# Mutations in a minibinder against Mycoplasma ribosomal protein bL27

A phenylalanine on a β-strand marks the site examined here on bL27, a protein of the large ribosomal subunit of Mycoplasma. The binder is a helical minibinder of 65 residues. All structures are predicted, and every binding outcome is computed from them rather than measured.

Target sequence: MFDLQFFASKKGVGSTKNGRDSRPKYRGAKLSDGQFTNAGQIIYRQKGNVIYPGKNVGQGNDFTLFALKSGWVRYEPFGKGKKRVLVLENR

Starting binder: DERERMKRNMIVQAVRVVMDDYGYDPEDERLVEELVERARRALRGVDRIAEIVRVSREIVEAALQ

Co-folded model of the target and the binder:
Amino acid sequence: MFDLQFFASKKGVGSTKNGRDSRPKYRGAKLSDGQFTNAGQIIYRQKGNVIYPGKNVGQGNDFTLFALKSGWVRYEPFGKGKKRVLVLENR
Amino acid sequence: DERERMKRNMIVQAVRVVMDDYGYDPEDERLVEELVERARRALRGVDRIAEIVRVSREIVEAALQ
């Protein structure tokens, strides 16, 4: 967190505000391992294949992973050093 | 254009999953193309991923019974 408040004159406000630092730009898990999802919900946003699509998971041109079926999210190892996410119809 | 291509790709992915669920070969491209076209017509003007996926599944399920 950075702080600008010393400029009295211009207002500090250091807590700027508003969580801007924690506003990831389209990265990271939107659904956790074991969480339920409905078909069409976004599971993981990424800018390249950090996580690969597995069963019942689709991928858009921007590498976003989304559920193709309703079910439970499972992250698992995939080959050497890779991970994938799938949607299980049964837990 | 690129938006329509992206939308079509989402529809294709949903279609193949439903085909597989009903025992059809998800690589049967003639059937895929027929089902994708039906879904695309129903999804004219729809841009949200959740609606695209849900409606595509409904259309394909109805067609495959």
């Amino acid at each position: 967190m950075f702080d600008l408040q010393f400029f009295a004159s211009k207002k500090g406000v250091g807590s700027t505000k508003n969580g801007r630092d924690s506003r990831p730009k389209y990265r990271g898990a939107k659904l956790s391992d074991g969480q339920f999802t409905n078909a069409g919900q976004i599971i993981y946003r990424q800018k390249g294949n950090v996580i690969y699509p597995g069963k019942n998971v689709g991928q858009g041109n921007d590498f976003t992973l989304f559920a193709l079926k309703s079910g439970w999210v499972r992250y698992e190892p995939f080959g050497k050093g890779k991970k994938r996410v799938l949607v299980l119809e049964n837990r | 254009d690129e938006r329509e291509r992206m939308k079509r790709n989402m529809i294709v992915q949903a279609v193949r999953v439903v085909m597989d669920d009903y025992g059809y070969d998800p690589e049967d491209e003639r059937l895929v193309e027929e089902l994708v076209e039906r879904a695309r017509r129903a999804l004219r003007g729809v841009d949200r991923i959740a609606e695209i996926v849900r409606v595509s599944r409904e259309i394909v399920e109805a067609a495959l019974q």

In the starting model, this residue, target Phe66, meets Met10 from binder helix 1 and Ile49 and Val53 from helix 3. Binder Gln13 and Arg57 form hydrogen bonds to the target backbone, and binder Asp21 pairs with target Lys69. Each design is made from, and compared with, the best design so far, called the parent.

## Design 1: V17Q

As long as V17Q is included, the binder is predicted to track the parent closely. Val17, on helix 1, rests against target Leu68 and Lys69. Glutamine keeps the Leu68 contact and hydrogen-bonds to target Asn56, but the binder shifts and its Gln13 loses touch with Leu68. Gains and losses may cancel, and Val17 stays.

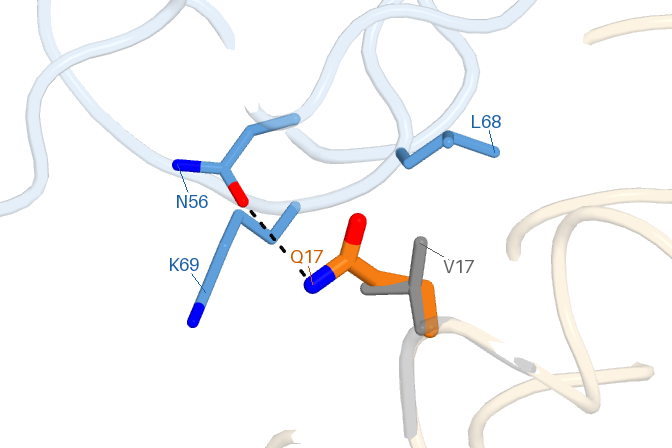
V17Q near target Asn56, Leu68 and Lys69, with the old side chain in gray overlaid on the new pose, the new one in orange and target residues in blue. In every panel, a dashed line is a polar contact in that particular model; the description keeps to bonds found in a majority of the models.

## Design 2: Q13L

The Q13L variant is predicted to bind less strongly than the parent. Gln13, on helix 1, hydrogen-bonds to the backbone of target Gln59 and contacts Leu68. Leucine cannot form that bond, a plausible cause, although the variant cannot be placed reliably on the target.

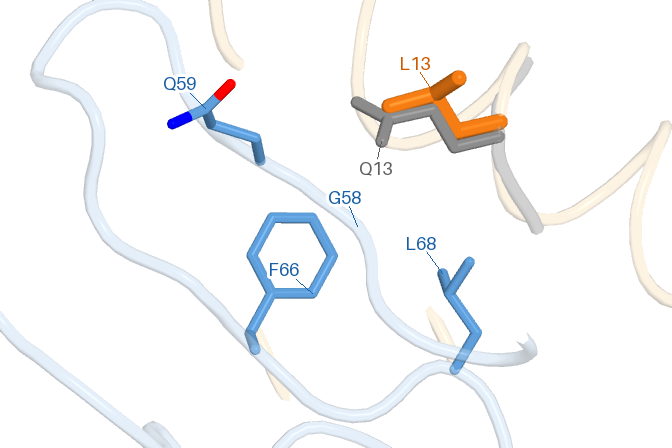
Q13L overlaid on the parent's pose, near target Gln59 and Leu68.

## Design 3: D21F

With D21F in place, the binder is expected to underperform the parent. Asp21, on helix 1, forms a salt bridge with target Lys69 while lying near the like-charged Glu89. The variant's pose is uncertain, but losing the bridge may cost more than removing the repulsion saves.

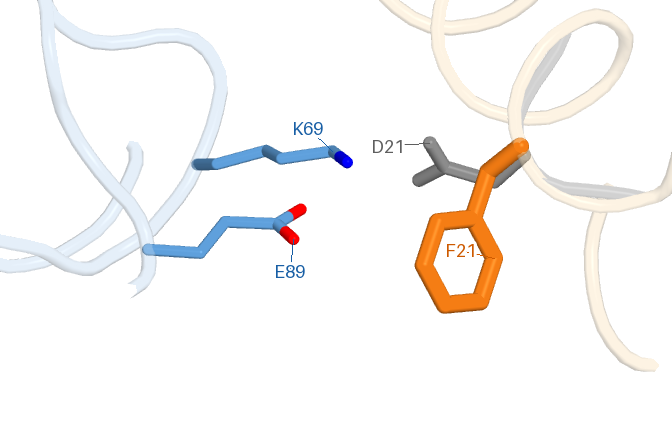
D21F overlaid on the parent's pose, beside target Lys69 and Glu89.

## Design 4: M6F, M10Y and D21L

The binder with M6F, M10Y and D21L underperforms the parent in the prediction. Rigid rings replace the flexible methionines that meet target Asn61 and Phe66, respectively, and leucine removes the charge facing Lys69. No dependable pose emerges, and the effects of these helix 1 mutations cannot be separated.

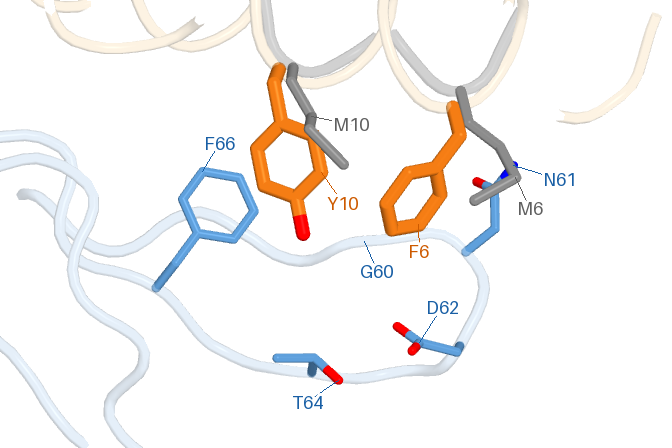
M10Y and M6F overlaid on the parent's pose, near target Asn61 and Phe66.

## Design 5: A14Y, V17P and I49K

Here A14Y, V17P and I49K are evaluated together, and the result is a looser predicted binder than the parent. Tyrosine enlarges an alanine that only grazes target Leu68, proline may distort helix 1 beside Leu68 and Lys69, and lysine brings charge to a nonpolar contact with Phe66. Any of these could contribute, and the binding geometry is unresolved.

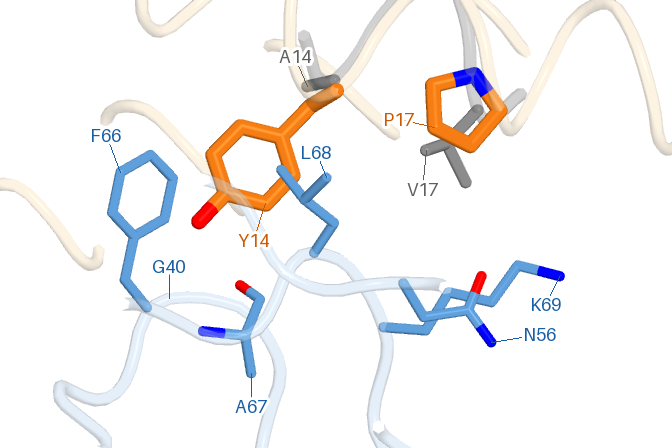
V17P and A14Y overlaid on the parent's pose, near target Leu68 and Lys69.

## Design 6: Q13R

As long as it carries Q13R, the binder is expected to underperform the parent. Arginine can donate hydrogen bonds, but it is longer than glutamine and charged, so it may fit poorly against the backbone of target Gln59. The model offers no reliable pose to confirm this, and the starting design remains the parent.

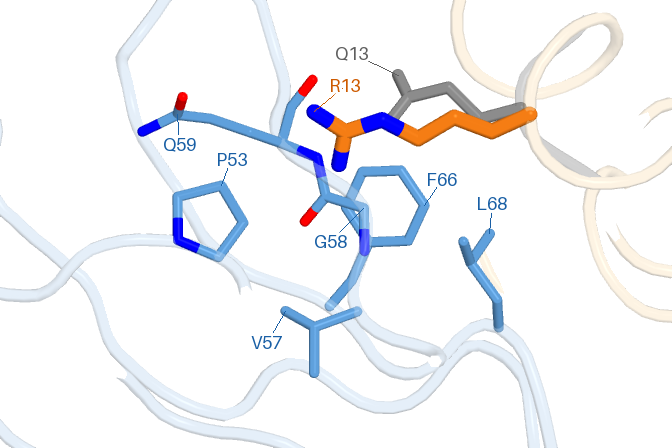
Q13R overlaid on the parent's pose, near target Gly58, Gln59 and Leu68.

## Design 7: V55G

The V55G variant is predicted to bind more strongly than the parent. Neither residue at this helix 3 position contacts the target consistently, but neighbouring binder Arg54 gains a contact with target Ala39. Glycine usually destabilizes helices, yet here it may allow a useful local adjustment. V55G is carried forward.

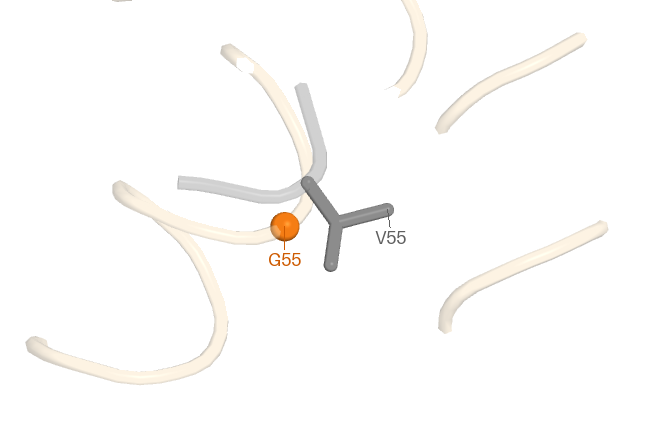
V55G, with no target residue close enough to be drawn.

## Design 8: M10Q

With M10Q in place, predicted binding falls far below that of the parent. Met10 lies against target Phe66, whereas the variant has no well-defined pose. Glutamine has a similar reach, but its polar amide is probably a poor partner for the aromatic ring.

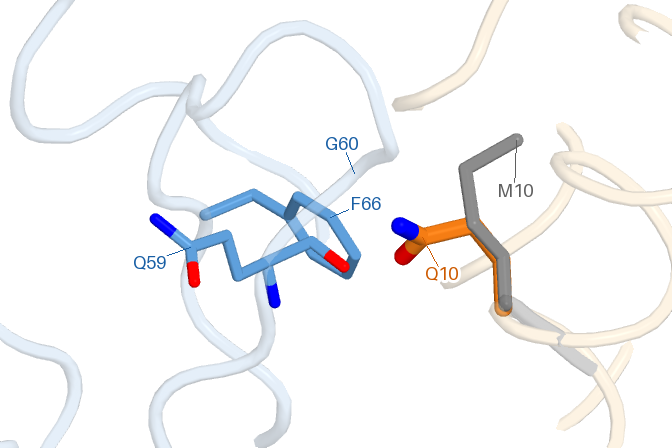
M10Q overlaid on the parent's pose, near target Gln59, Gly60 and Phe66.

## Design 9: M10I

The binder with M10I is predicted to outbind the parent by a wide margin. Both side chains contact target Phe66, so the contacts alone do not explain the gain. Isoleucine is branched and less flexible, and may present a firmer nonpolar surface to the ring. M10I joins V55G in the parent.

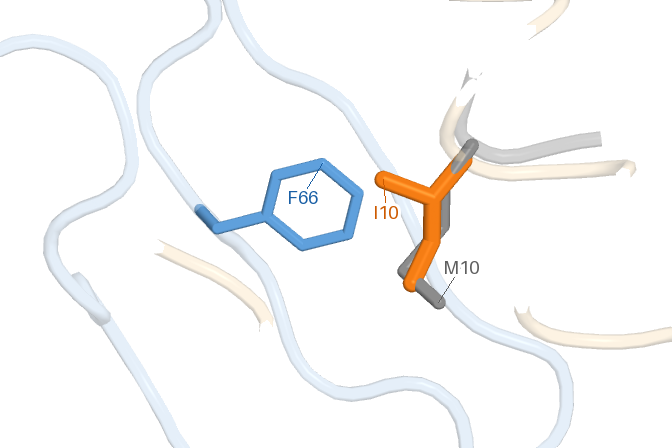
M10I beside target Phe66.

## Design 10: I49L

The mutation evaluated is I49L, and it gives a far looser predicted binder than the parent. Ile49 meets target Phe66 from helix 3. Leucine has the same size and similar hydrophobicity but branches farther from the backbone, suggesting that shape matters here, although the variant's placement is uncertain.

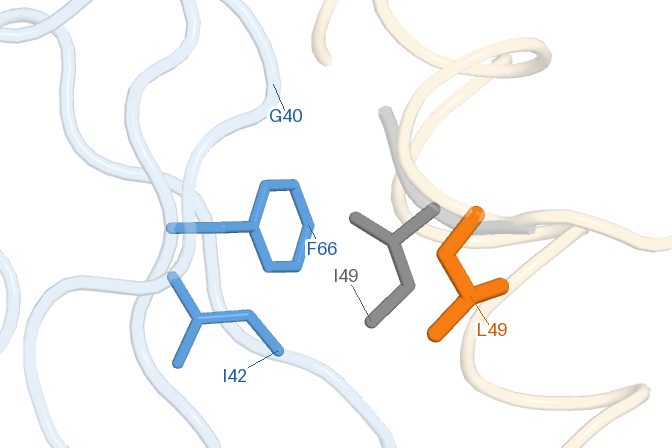
I49L overlaid on the parent's pose, near target Gly40, Ile42 and Phe66.

## Design 11: R57E

As long as R57E is present, the binder is expected to fall far short of the parent. Arg57, on helix 3, hydrogen-bonds to the backbone of target Leu68. Glutamate is shorter, oppositely charged and unable to donate that bond, which may explain why no convincing pose is found.

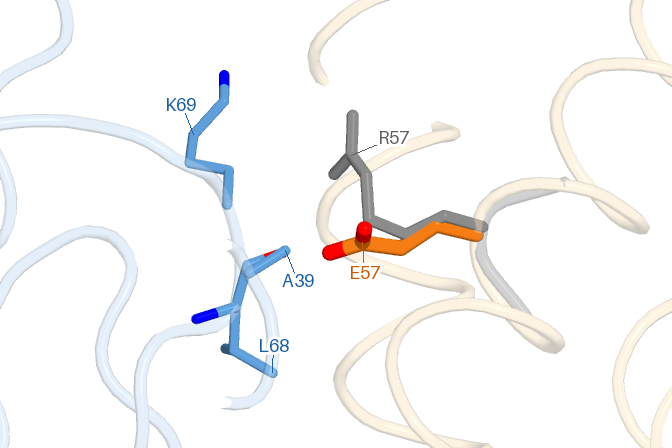
R57E overlaid on the parent's pose, near target Ala39, Leu68 and Lys69.

## Design 12: D21N

The D21N variant is predicted to bind much less strongly than the parent. Asparagine nearly preserves the shape of aspartate but lacks the charge that pairs with target Lys69. The pose is unresolved, but together with D21F this points to the salt bridge as the valuable feature.

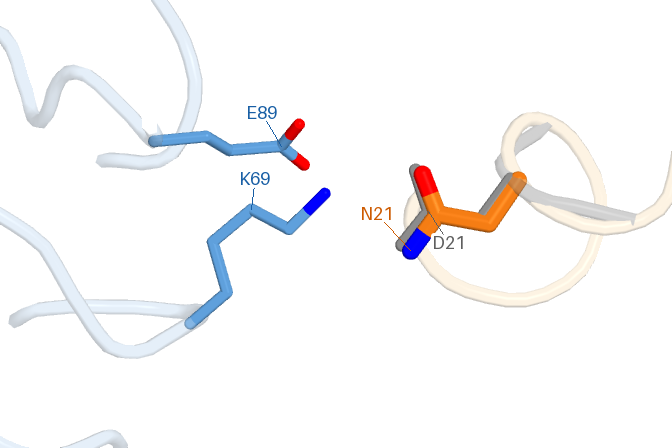
D21N overlaid on the parent's pose, beside target Lys69 and Glu89.

## Design 13: Q13N

With Q13N in place, the modelled binder greatly underperforms the parent. In this parent, Gln13 lies against target Gly58 and Leu68 and bonds to the Gln59 backbone. Asparagine keeps the amide but is one methylene shorter, so it may fail to reach. The variant cannot be positioned with confidence.

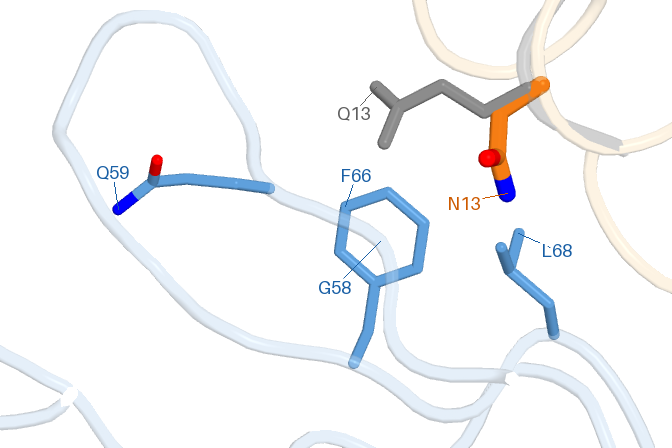
Q13N overlaid on the parent's pose, near target Gly58, Gln59 and Leu68.

## Design 14: S56A

The binder with S56A is predicted to outbind the parent. Position 56, on helix 3, makes no persistent target contact before or after, so the interface offers no direct explanation. Alanine favors helices more than serine does and may steady the segment bearing binder Val53 and Arg57. S56A is carried forward.

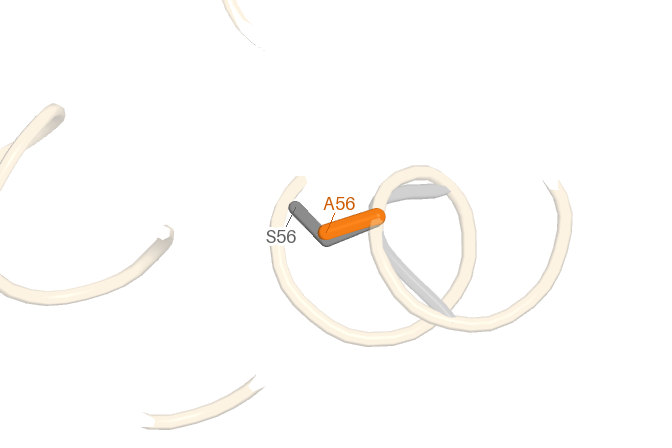
S56A, with the old binder overlaid on the new pose and no target residue near enough to draw.

## Design 15: R40L

When R40L is evaluated, the result is a far looser predicted binder than the parent. Neither side chain at this helix 2 position engages the target consistently, leaving the loss unexplained by contacts. Removing the charge might disturb the binder's own fold or electrostatics. Arg40 stays.

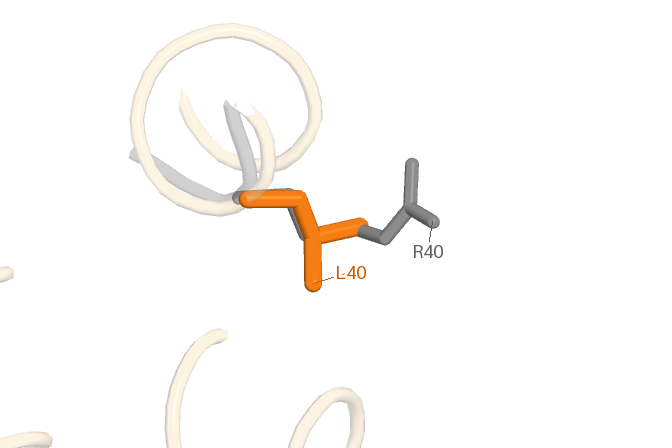
R40L, with no target residue close enough to be shown.

## Design 16: D1S, E2R and D20E

As long as D1S, E2R and D20E are included, the binder is expected to outbind the parent. Position 1, in the terminal loop, has no lasting target contact either way. On helix 1, position 2 still only brushes target Asn61, and Glu20 retains the salt bridge that Asp20 makes with target Lys55. The longer acid or the less negative N-terminus may help, but no mutation can be credited alone. All three are kept.

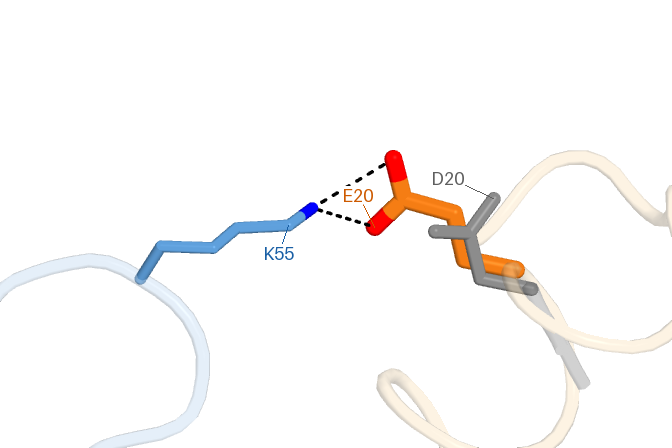
D20E beside target Lys55.

## The final design

The best design overall is design 16, which carries D1S, E2R, M10I, D20E, V55G and S56A. It is predicted to bind far better than the starting binder, and its interface is modelled with confidence.

Final binder: SRRERMKRNIIVQAVRVVMEDYGYDPEDERLVEELVERARRALRGVDRIAEIVRGAREIVEAALQ

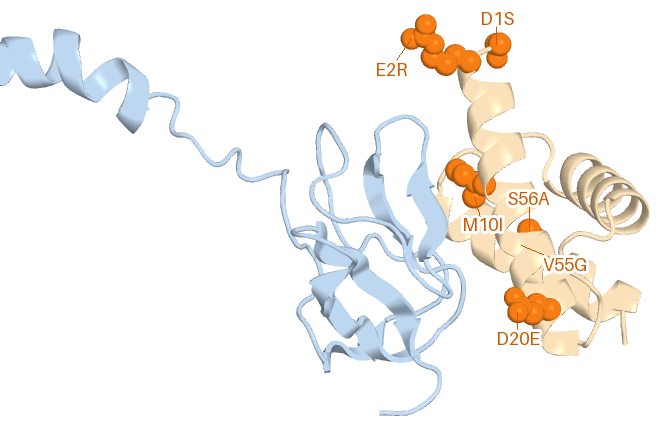
The final complex, with the target in pale blue, the binder in pale orange and side chains that differ from the start as orange spheres.

## What this target wants from a binder

The predictions favor a closely fitted nonpolar patch around target Phe66, built from isoleucines at binder positions 10 and 49 alongside Val53. In the final model, binder Met6 and Val17 extend the interface to target Asn61 and Leu68, while binder Ala50 and Arg54 meet the loop at target Ala39 and Gly40. Position 17 tolerates glutamine.

Around this patch, they favor polar side chains of specific length and charge: glutamine at binder position 13 for the target Gln59 backbone, arginine at 57 for the Leu68 backbone, and aspartate at 21 for Lys69. Either acid at binder position 20 pairs with target Lys55. Away from direct contact, binder Arg40, Gly55 and Ala56 are preferred to the alternatives tried.

The predictions argue against a polar amide at position 10, a neutral residue at 21, charge reversal at 57, and leucine, arginine or asparagine at 13. Conservative mutations also call for caution, since I49L, D21N and Q13N each bring a large predicted loss in binding.